The target is an anti-sigma factor antagonist from Coriobacteriaceae: MDLGITKNPSPEAYTISITGEIDISNADALRSAIDLALEQPTEKVVLDFSQVSYIDSTGIGVLVGAAHHAADRERGFAVINAQPGVMRVAQLLGVAEEIGITAA

The starting design is a minibinder of 81 residues: SRYRRSFLLIAFADDPDAVRRRLSKFQGRPLEAVEGERDGRPVVEFRDAETGRVYYEAEQHPDEEEGFLLEFTVYKVLEEN

Here is the predicted structure of the unmutated complex.
């Protein structure tokens, strides 16, 4: 299934709301959406994961890369409203703080 | 090892069928999950449902804490040994 991606640009926070399951089949689409957001005039990029029910290591890798990409451009990055399963994956892979991911 | 293989991803799922579905979508072909064991550890082969070619192999790890999901280390099969 394809990801639902809804963008809400603003100078203070470019919010991307994601719906669905993030895995190897669609991780590139997520990466592209974040990269495009970081090309816009915004102070930070915020991913709203309230509707994300699953993530694998390829998706987590995208989030780690995005946090680093944002830092390189002196921009904020955060993932908010993560469901318990997604939080657990980020914690098991040891990168929850590096990503800036917080629970719902 | 029965296969020459390279690391692909770590999946967290309820069962091998959930992993099979995602790998089938990624491969663009219907796959079968064939469960087995190697050195006392559960393994799963993901084979082309039509040809039987093994595209992926996963090692299944028990969840020793609040185990709501199983951890699968998934490898792309490059060649059978």
């Amino acid at each position: 299934m394809d990801l639902g991606i809804t963008k809400n640009p603003s100078p203070e926070a470019y919010t991307i709301s994601i719906t669905g399951e993030i895995d190897i089949s669609n991780a590139d689409a997520l990466r592209s959406a974040i990269d495009l957001a970081l090309e816009q005039p915004t102070e930070k990029v915020v991913l709203d994961f309230s509707q994300v029910s699953y993530i694998d290591s390829t998706g987590i890798g995208v989030l780690v890369g995005a946090a680093h990409h944002a830092a390189d451009r002196e921009r904020g990055f955060a993932v908010i409203n993560a469901q318990p399963g997604v939080m657990r994956v980020a914690q098991l892979l040891g990168v929850a703080e590096e990503i800036g991911i917080t629970a719902a | 090892s029965r296969y020459r293989r390279s690391f692909l991803l770590i999946a967290f799922a309820d069962d091998p069928d959930a992993v099979r579905r995602r790998l089938s979508k990624f491969q663009g072909r219907p796959l079968e999950a064939v469960e087995g064991e190697r050195d006392g550890r559960p393994v799963v082969e993901f084979r082309d449902a039509e040809t039987g070619r093994v595209y992926y192999e996963a090692e299944q790890h028990p969840d020793e804490e609040e185990g709501f999901l199983l951890e699968f280390t998934v490898y792309k099969v490059l060649e059978e040994n």

The site spans target loops bearing Glu21, Asp23, Ile24, Ser25 and Tyr54, and helices bearing Ser57, Thr58 and residues 84 to 93. The binder's first strand runs from target Ile24, past Ser57, to the hydrophobic Val89, Leu92 and Leu93, while its first helix faces the loops. All structures and effects described here are computed by comparing predicted complexes, and none is measured. Each design is made from, and compared with, the best so far, called the working design.

## Design 1

Phe12Pro/Lys25Arg is predicted to bind much more weakly. Originally, Phe12 covers target Val89, Leu92 and Leu93, and Lys25 hydrogen-bonds to the backbone of target Met1. The variant cannot be placed reliably. Proline may distort the first strand, although this pair does not separate the two effects.

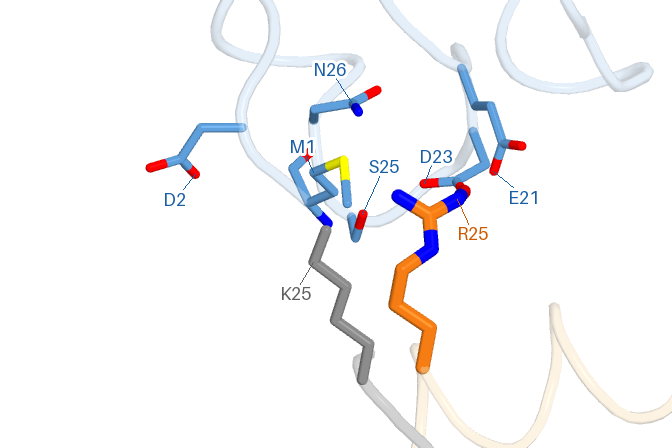
Lys25Arg near target Met1, Asp23 and Ser25, with the old side chain gray, the new one orange and target residues blue. Each close-up shows one of several predicted models, with close polar atoms joined by dashes; a bond that most other predictions lack is treated as absent in the text.

## Design 2

Leu69Pro comes out ahead in the prediction and becomes the working design. Leu69 only grazes target Arg88, and proline makes no lasting contact, but binder Glu65 gains a salt bridge to that arginine. The benefit may be indirect, with proline restraining the loop in a useful shape.

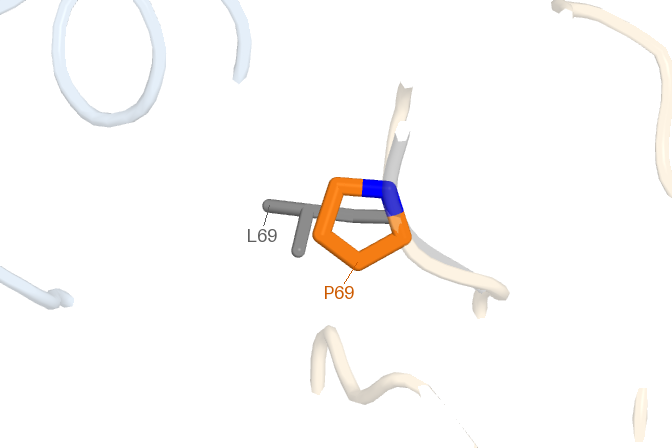
Leu69Pro, with no target residue near enough to draw.

## Design 3

With Arg22Met, the modelled interaction gets much weaker. From the first helix, Arg22 forms salt bridges with target Glu21 and Asp23 and rests against Tyr54. Methionine touches target Asp23 and Ile24 but is uncharged, which suggests that this acidic patch needs a positive partner.

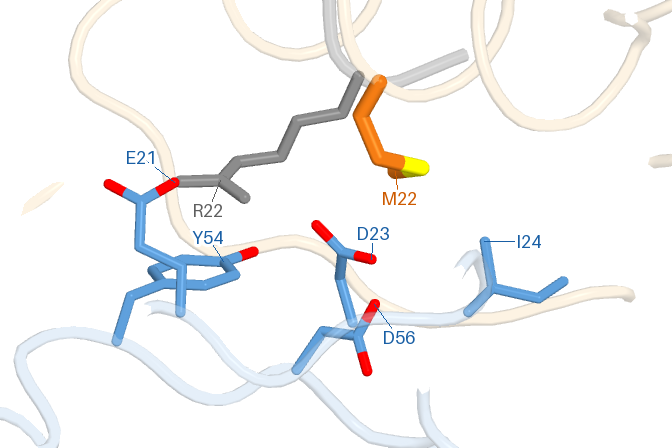
Arg22Met beside target Glu21, Asp23, Ile24 and Tyr54.

## Design 4

Glu65Gln/Phe68Val is expected to reduce affinity. In this binder loop, neutral Gln65 loses the salt bridge to target Arg88. Phe68 had reached target Arg88, Val89 and Leu92, whereas the smaller valine reaches only Arg88. Either loss could be responsible.

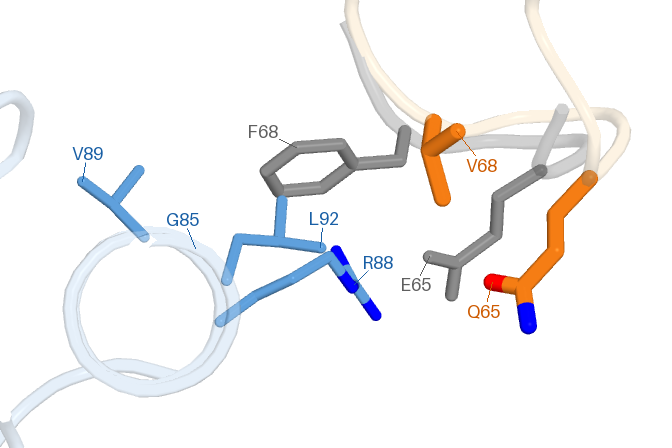
Glu65Gln/Phe68Val with target Gly85, Arg88, Val89 and Leu92.

## Design 5

Phe12Leu is predicted to bind more tightly and is kept. In the working design, Phe12 on the first strand contacts target Val89 and makes a backbone hydrogen bond to Tyr54; leucine instead lies against target Arg88 and Val89. Binder Glu71 also replaces Phe68 against target Leu92. A smaller, branched hydrophobic group seems to fit this helix surface better.

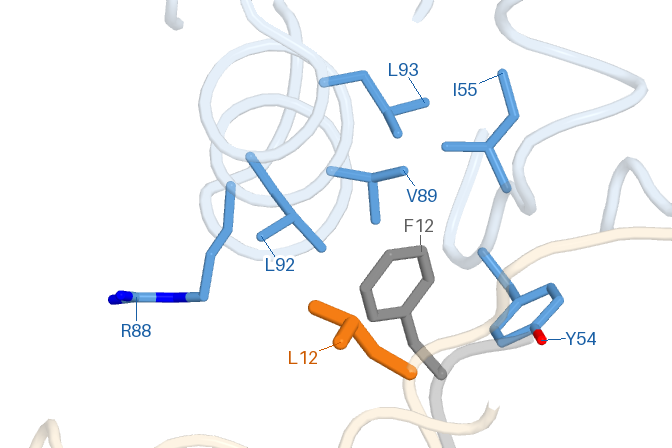
Phe12Leu among target Tyr54, Arg88, Val89 and Leu92.

## Design 6

The modelled interaction gets stronger with Lys25Arg/Leu70Pro, and both substitutions are carried forward. Lys25 rests on target Met1 and Ser25, while arginine keeps the Met1 contact and forms a salt bridge with target Asp23. Loop position 70 makes no steady contact in either form, yet binder Asp63 now pairs with target Arg88, and binder Phe68 meets target Gly85. Added charge pairing and a stiffer loop are both plausible causes.

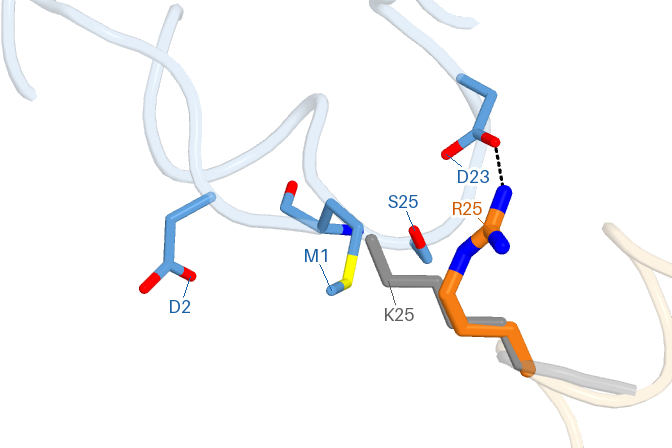
Lys25Arg near target Met1, Asp23 and Ser25.

## Design 7

Arg22Ala/Phe26Asn comes out far behind in the prediction. On the first helix, alanine touches target Asp23 but gives up the salt bridges, and polar Asn26 retains target Ile24 but not Ser25. Contacts shift elsewhere too, with binder Asp14 replacing Asp63 at target Arg88. The result agrees with a need for charge at position 22, though the share due to Phe26Asn is unknown.

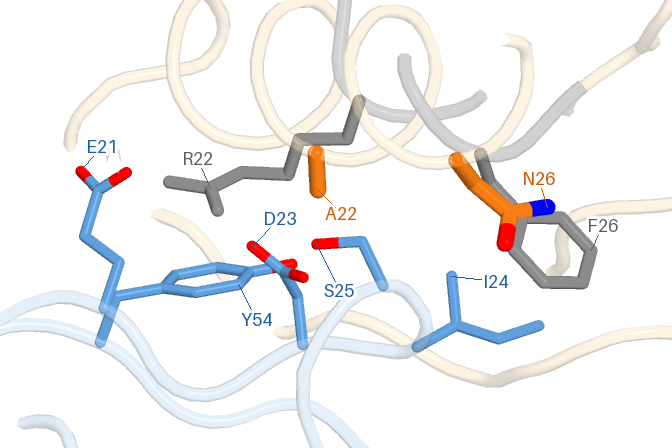
Arg22Ala/Phe26Asn facing target Glu21, Asp23, Ile24, Ser25 and Tyr54.

## Design 8

Ala11Leu leaves predicted binding about the same and is not adopted. Either residue on the first strand only brushes target Tyr54 and Asp56, so the added bulk appears to find little use. Binder Leu12 gains a backbone hydrogen bond to target Tyr54 but loses contact with Leu92.

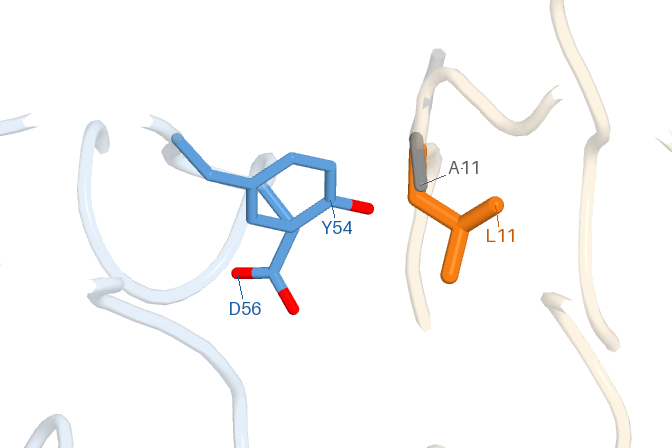
Ala11Leu beside target Tyr54 and Asp56.

## Design 9

Ala18Arg/Glu71Tyr is predicted to bind much worse. Helix position 18 has no persistent contact before or after. On the fifth strand, tyrosine settles against target Leu92, which glutamate only skims. However, binder Leu12 loses target Arg88 and Leu92, and binder Asp63 loses its salt bridge. These losses may outweigh the new packing, but neither substitution can be singled out.

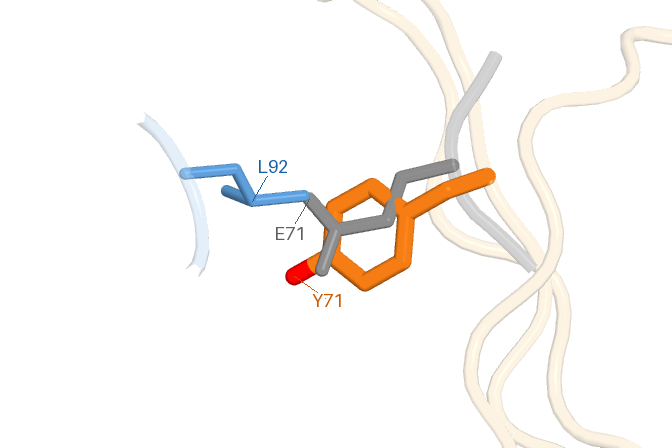
Glu71Tyr next to target Leu92.

## Design 10

Gln60Phe is expected to reduce affinity sharply. Neither residue at this fourth-strand position engages the target steadily. Even so, binder Leu12 again loses target Arg88 and Leu92, and the salt bridge from binder Asp63 breaks, although binder Gly67 gains a backbone hydrogen bond to target Arg88. The bulky ring may alter the binder's own structure.

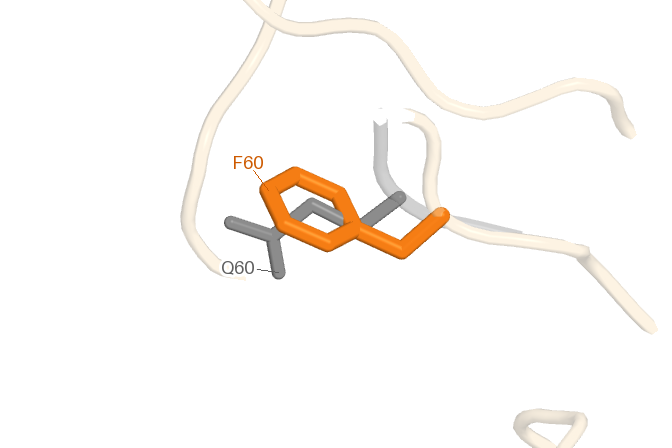
Gln60Phe, with no target residue within drawing range.

## Design 11

Asp14Pro/Gln60Ser is predicted to bind better and becomes the working design. Neither loop position 14 nor strand position 60 holds a target contact before or after, but binder Glu71 gains a salt bridge to target Arg88. An indirect adjustment of shape is plausible, and could come from either substitution.

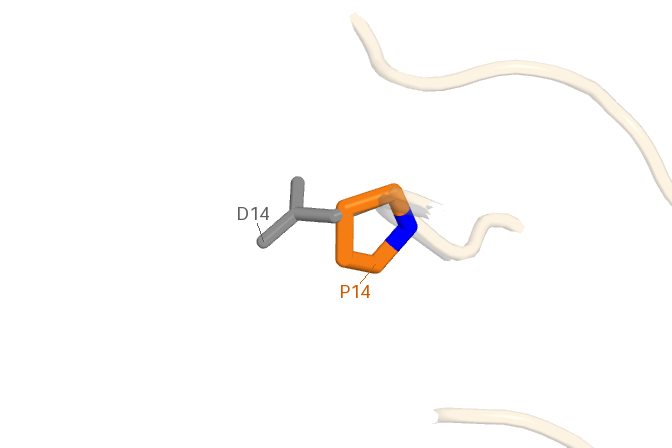
Asp14Pro, with no target residue close enough to show.

## Design 12

Leu12Pro makes the modelled interaction much weaker. Leucine sits against target Arg88, Val89 and Leu92, whereas the variant has no dependable placement. Proline removes much of that hydrophobic surface and lacks the backbone NH used in strand hydrogen bonding. Isolated here, it could also account for the outcome of design 1.

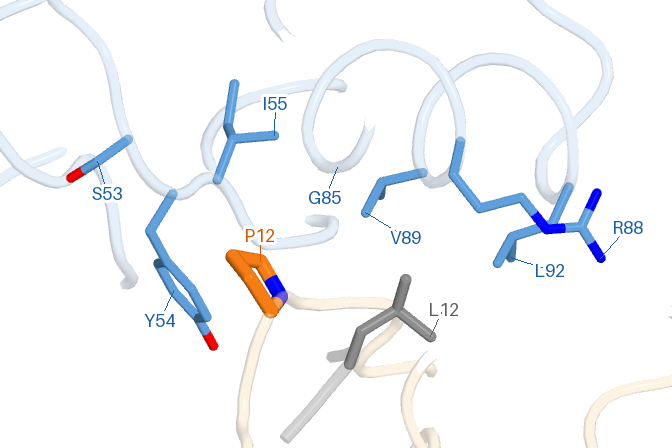
Leu12Pro laid onto the earlier design's pose, near target Tyr54, Arg88, Val89 and Leu92.

## Design 13

Ala11Phe/Arg25Asn comes out behind in the prediction. Phenylalanine makes fuller contact with target Tyr54 and Asp56 than alanine does. Asn25, however, trades the salt bridge with target Asp23 for a hydrogen bond to Ser25, and binder Glu71 loses its bridge to target Arg88. The added packing apparently fails to offset the lost charge pairs.

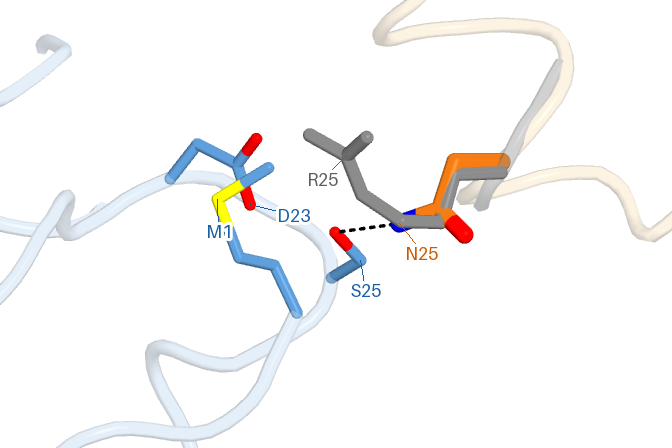
Arg25Asn with target Met1, Asp23 and Ser25.

## Design 14

Asp63Trp is predicted to bind far more weakly. The loop aspartate pairs with target Arg88, while tryptophan finds no stable contact. Binder Glu71 also loses its bridge to that arginine, and binder Leu12 leaves target Leu92, suggesting that the acid helps organize this side of the interface.

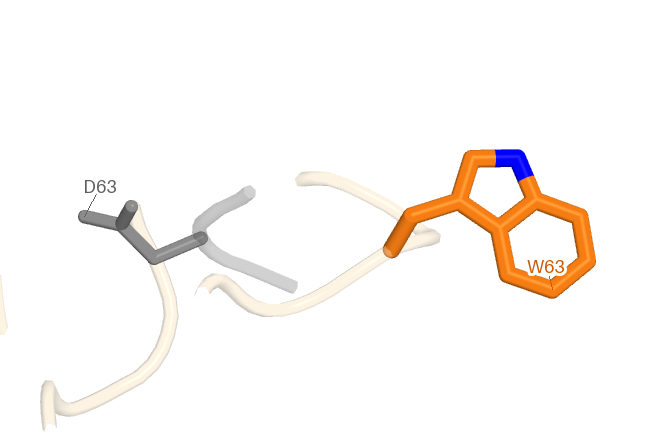
Asp63Trp, with the old binder laid onto the new pose and no target residue near enough to draw.

## Design 15

Ile10Ser/Asp63Tyr is expected to reduce affinity greatly. Ile10 hydrogen-bonds through its backbone to target Ser57, and Asp63 pairs with target Arg88; the variant yields no trustworthy arrangement. Serine could make the same backbone bonds but may support the strand less well. Its role is uncertain, since replacing Asp63 alone is already costly.

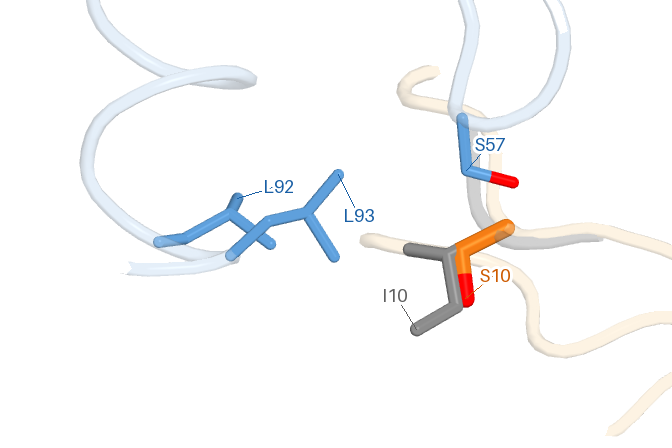
Ile10Ser laid onto the earlier design's pose, near target Ser57, Leu92 and Leu93.

## Design 16

With Leu8Trp, the design is predicted to bind much worse. Both first-strand side chains lie against target Ile24, and elsewhere binder Glu71 loses its salt bridge to target Arg88. The large ring may shift the binder, but the local contacts do not explain the result.

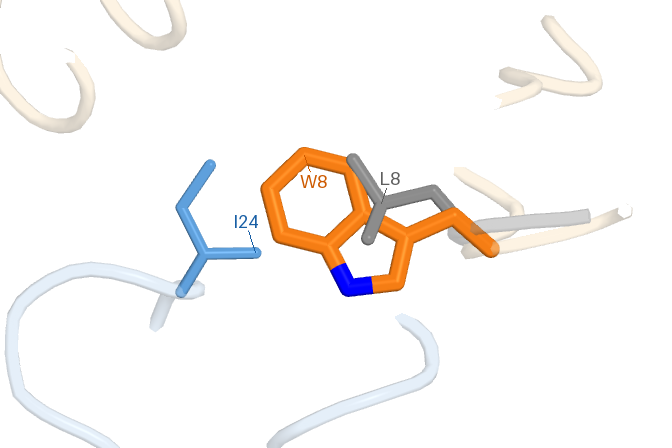
Leu8Trp beside target Ile24.

## Design 17

Leu12Lys falls far behind in the prediction. Leucine contacts target Arg88, Val89 and Leu92, whereas the variant cannot be positioned with confidence. Lysine would bring a positive charge onto a hydrophobic patch beside an arginine, a likely mismatch on both counts.

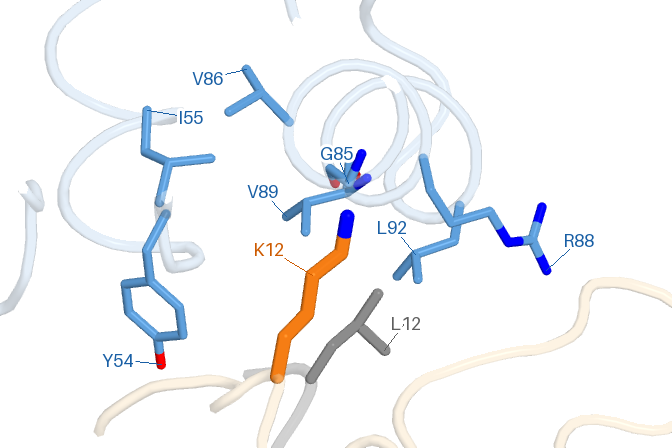
Leu12Lys laid onto the earlier design's pose, among target Tyr54, Arg88, Val89 and Leu92.

## The final design and the target's preferences

Design 11 is the best overall and is predicted to bind far more tightly than the start, with a confidently modelled interface. It carries Phe12Leu/Asp14Pro/Lys25Arg/Gln60Ser/Leu69Pro/Leu70Pro.

Its sequence is: SRYRRSFLLIALAPDPDAVRRRLSRFQGRPLEAVEGERDGRPVVEFRDAETGRVYYEAESHPDEEEGFPPEFTVYKVLEEN

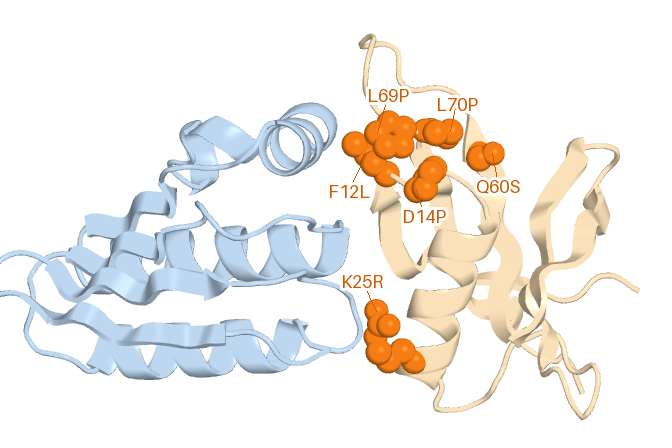
The final complex, with the target pale blue, the binder pale orange and side chains that differ from the start as orange spheres.

The predictions favor an intact first strand, with binder Leu8 and Leu9 against target Ile24 and the backbone of binder Ile10 bonded to target Ser57. At binder position 12, leucine suits target Val89 and Leu92 best among the residues tried. Aromatic packing comes from binder Phe26, on target Ile24 and Ser25, and binder Phe68, on target Pro84, Gly85 and Arg88, although neither is substituted alone.

Around this core, the predictions favor complementary charges. Binder Arg22 meets target Glu21 and Asp23, with binder Arg25 also reaching Asp23, while the binder's acidic Asp63, Glu65 and Glu71 gather around target Arg88. Proline is favored at loop position 69 and accompanies gains at 14 and 70. The changes to avoid are proline or lysine at 12, loss of charge at 22 or 63, tryptophan at 8 and phenylalanine at 60.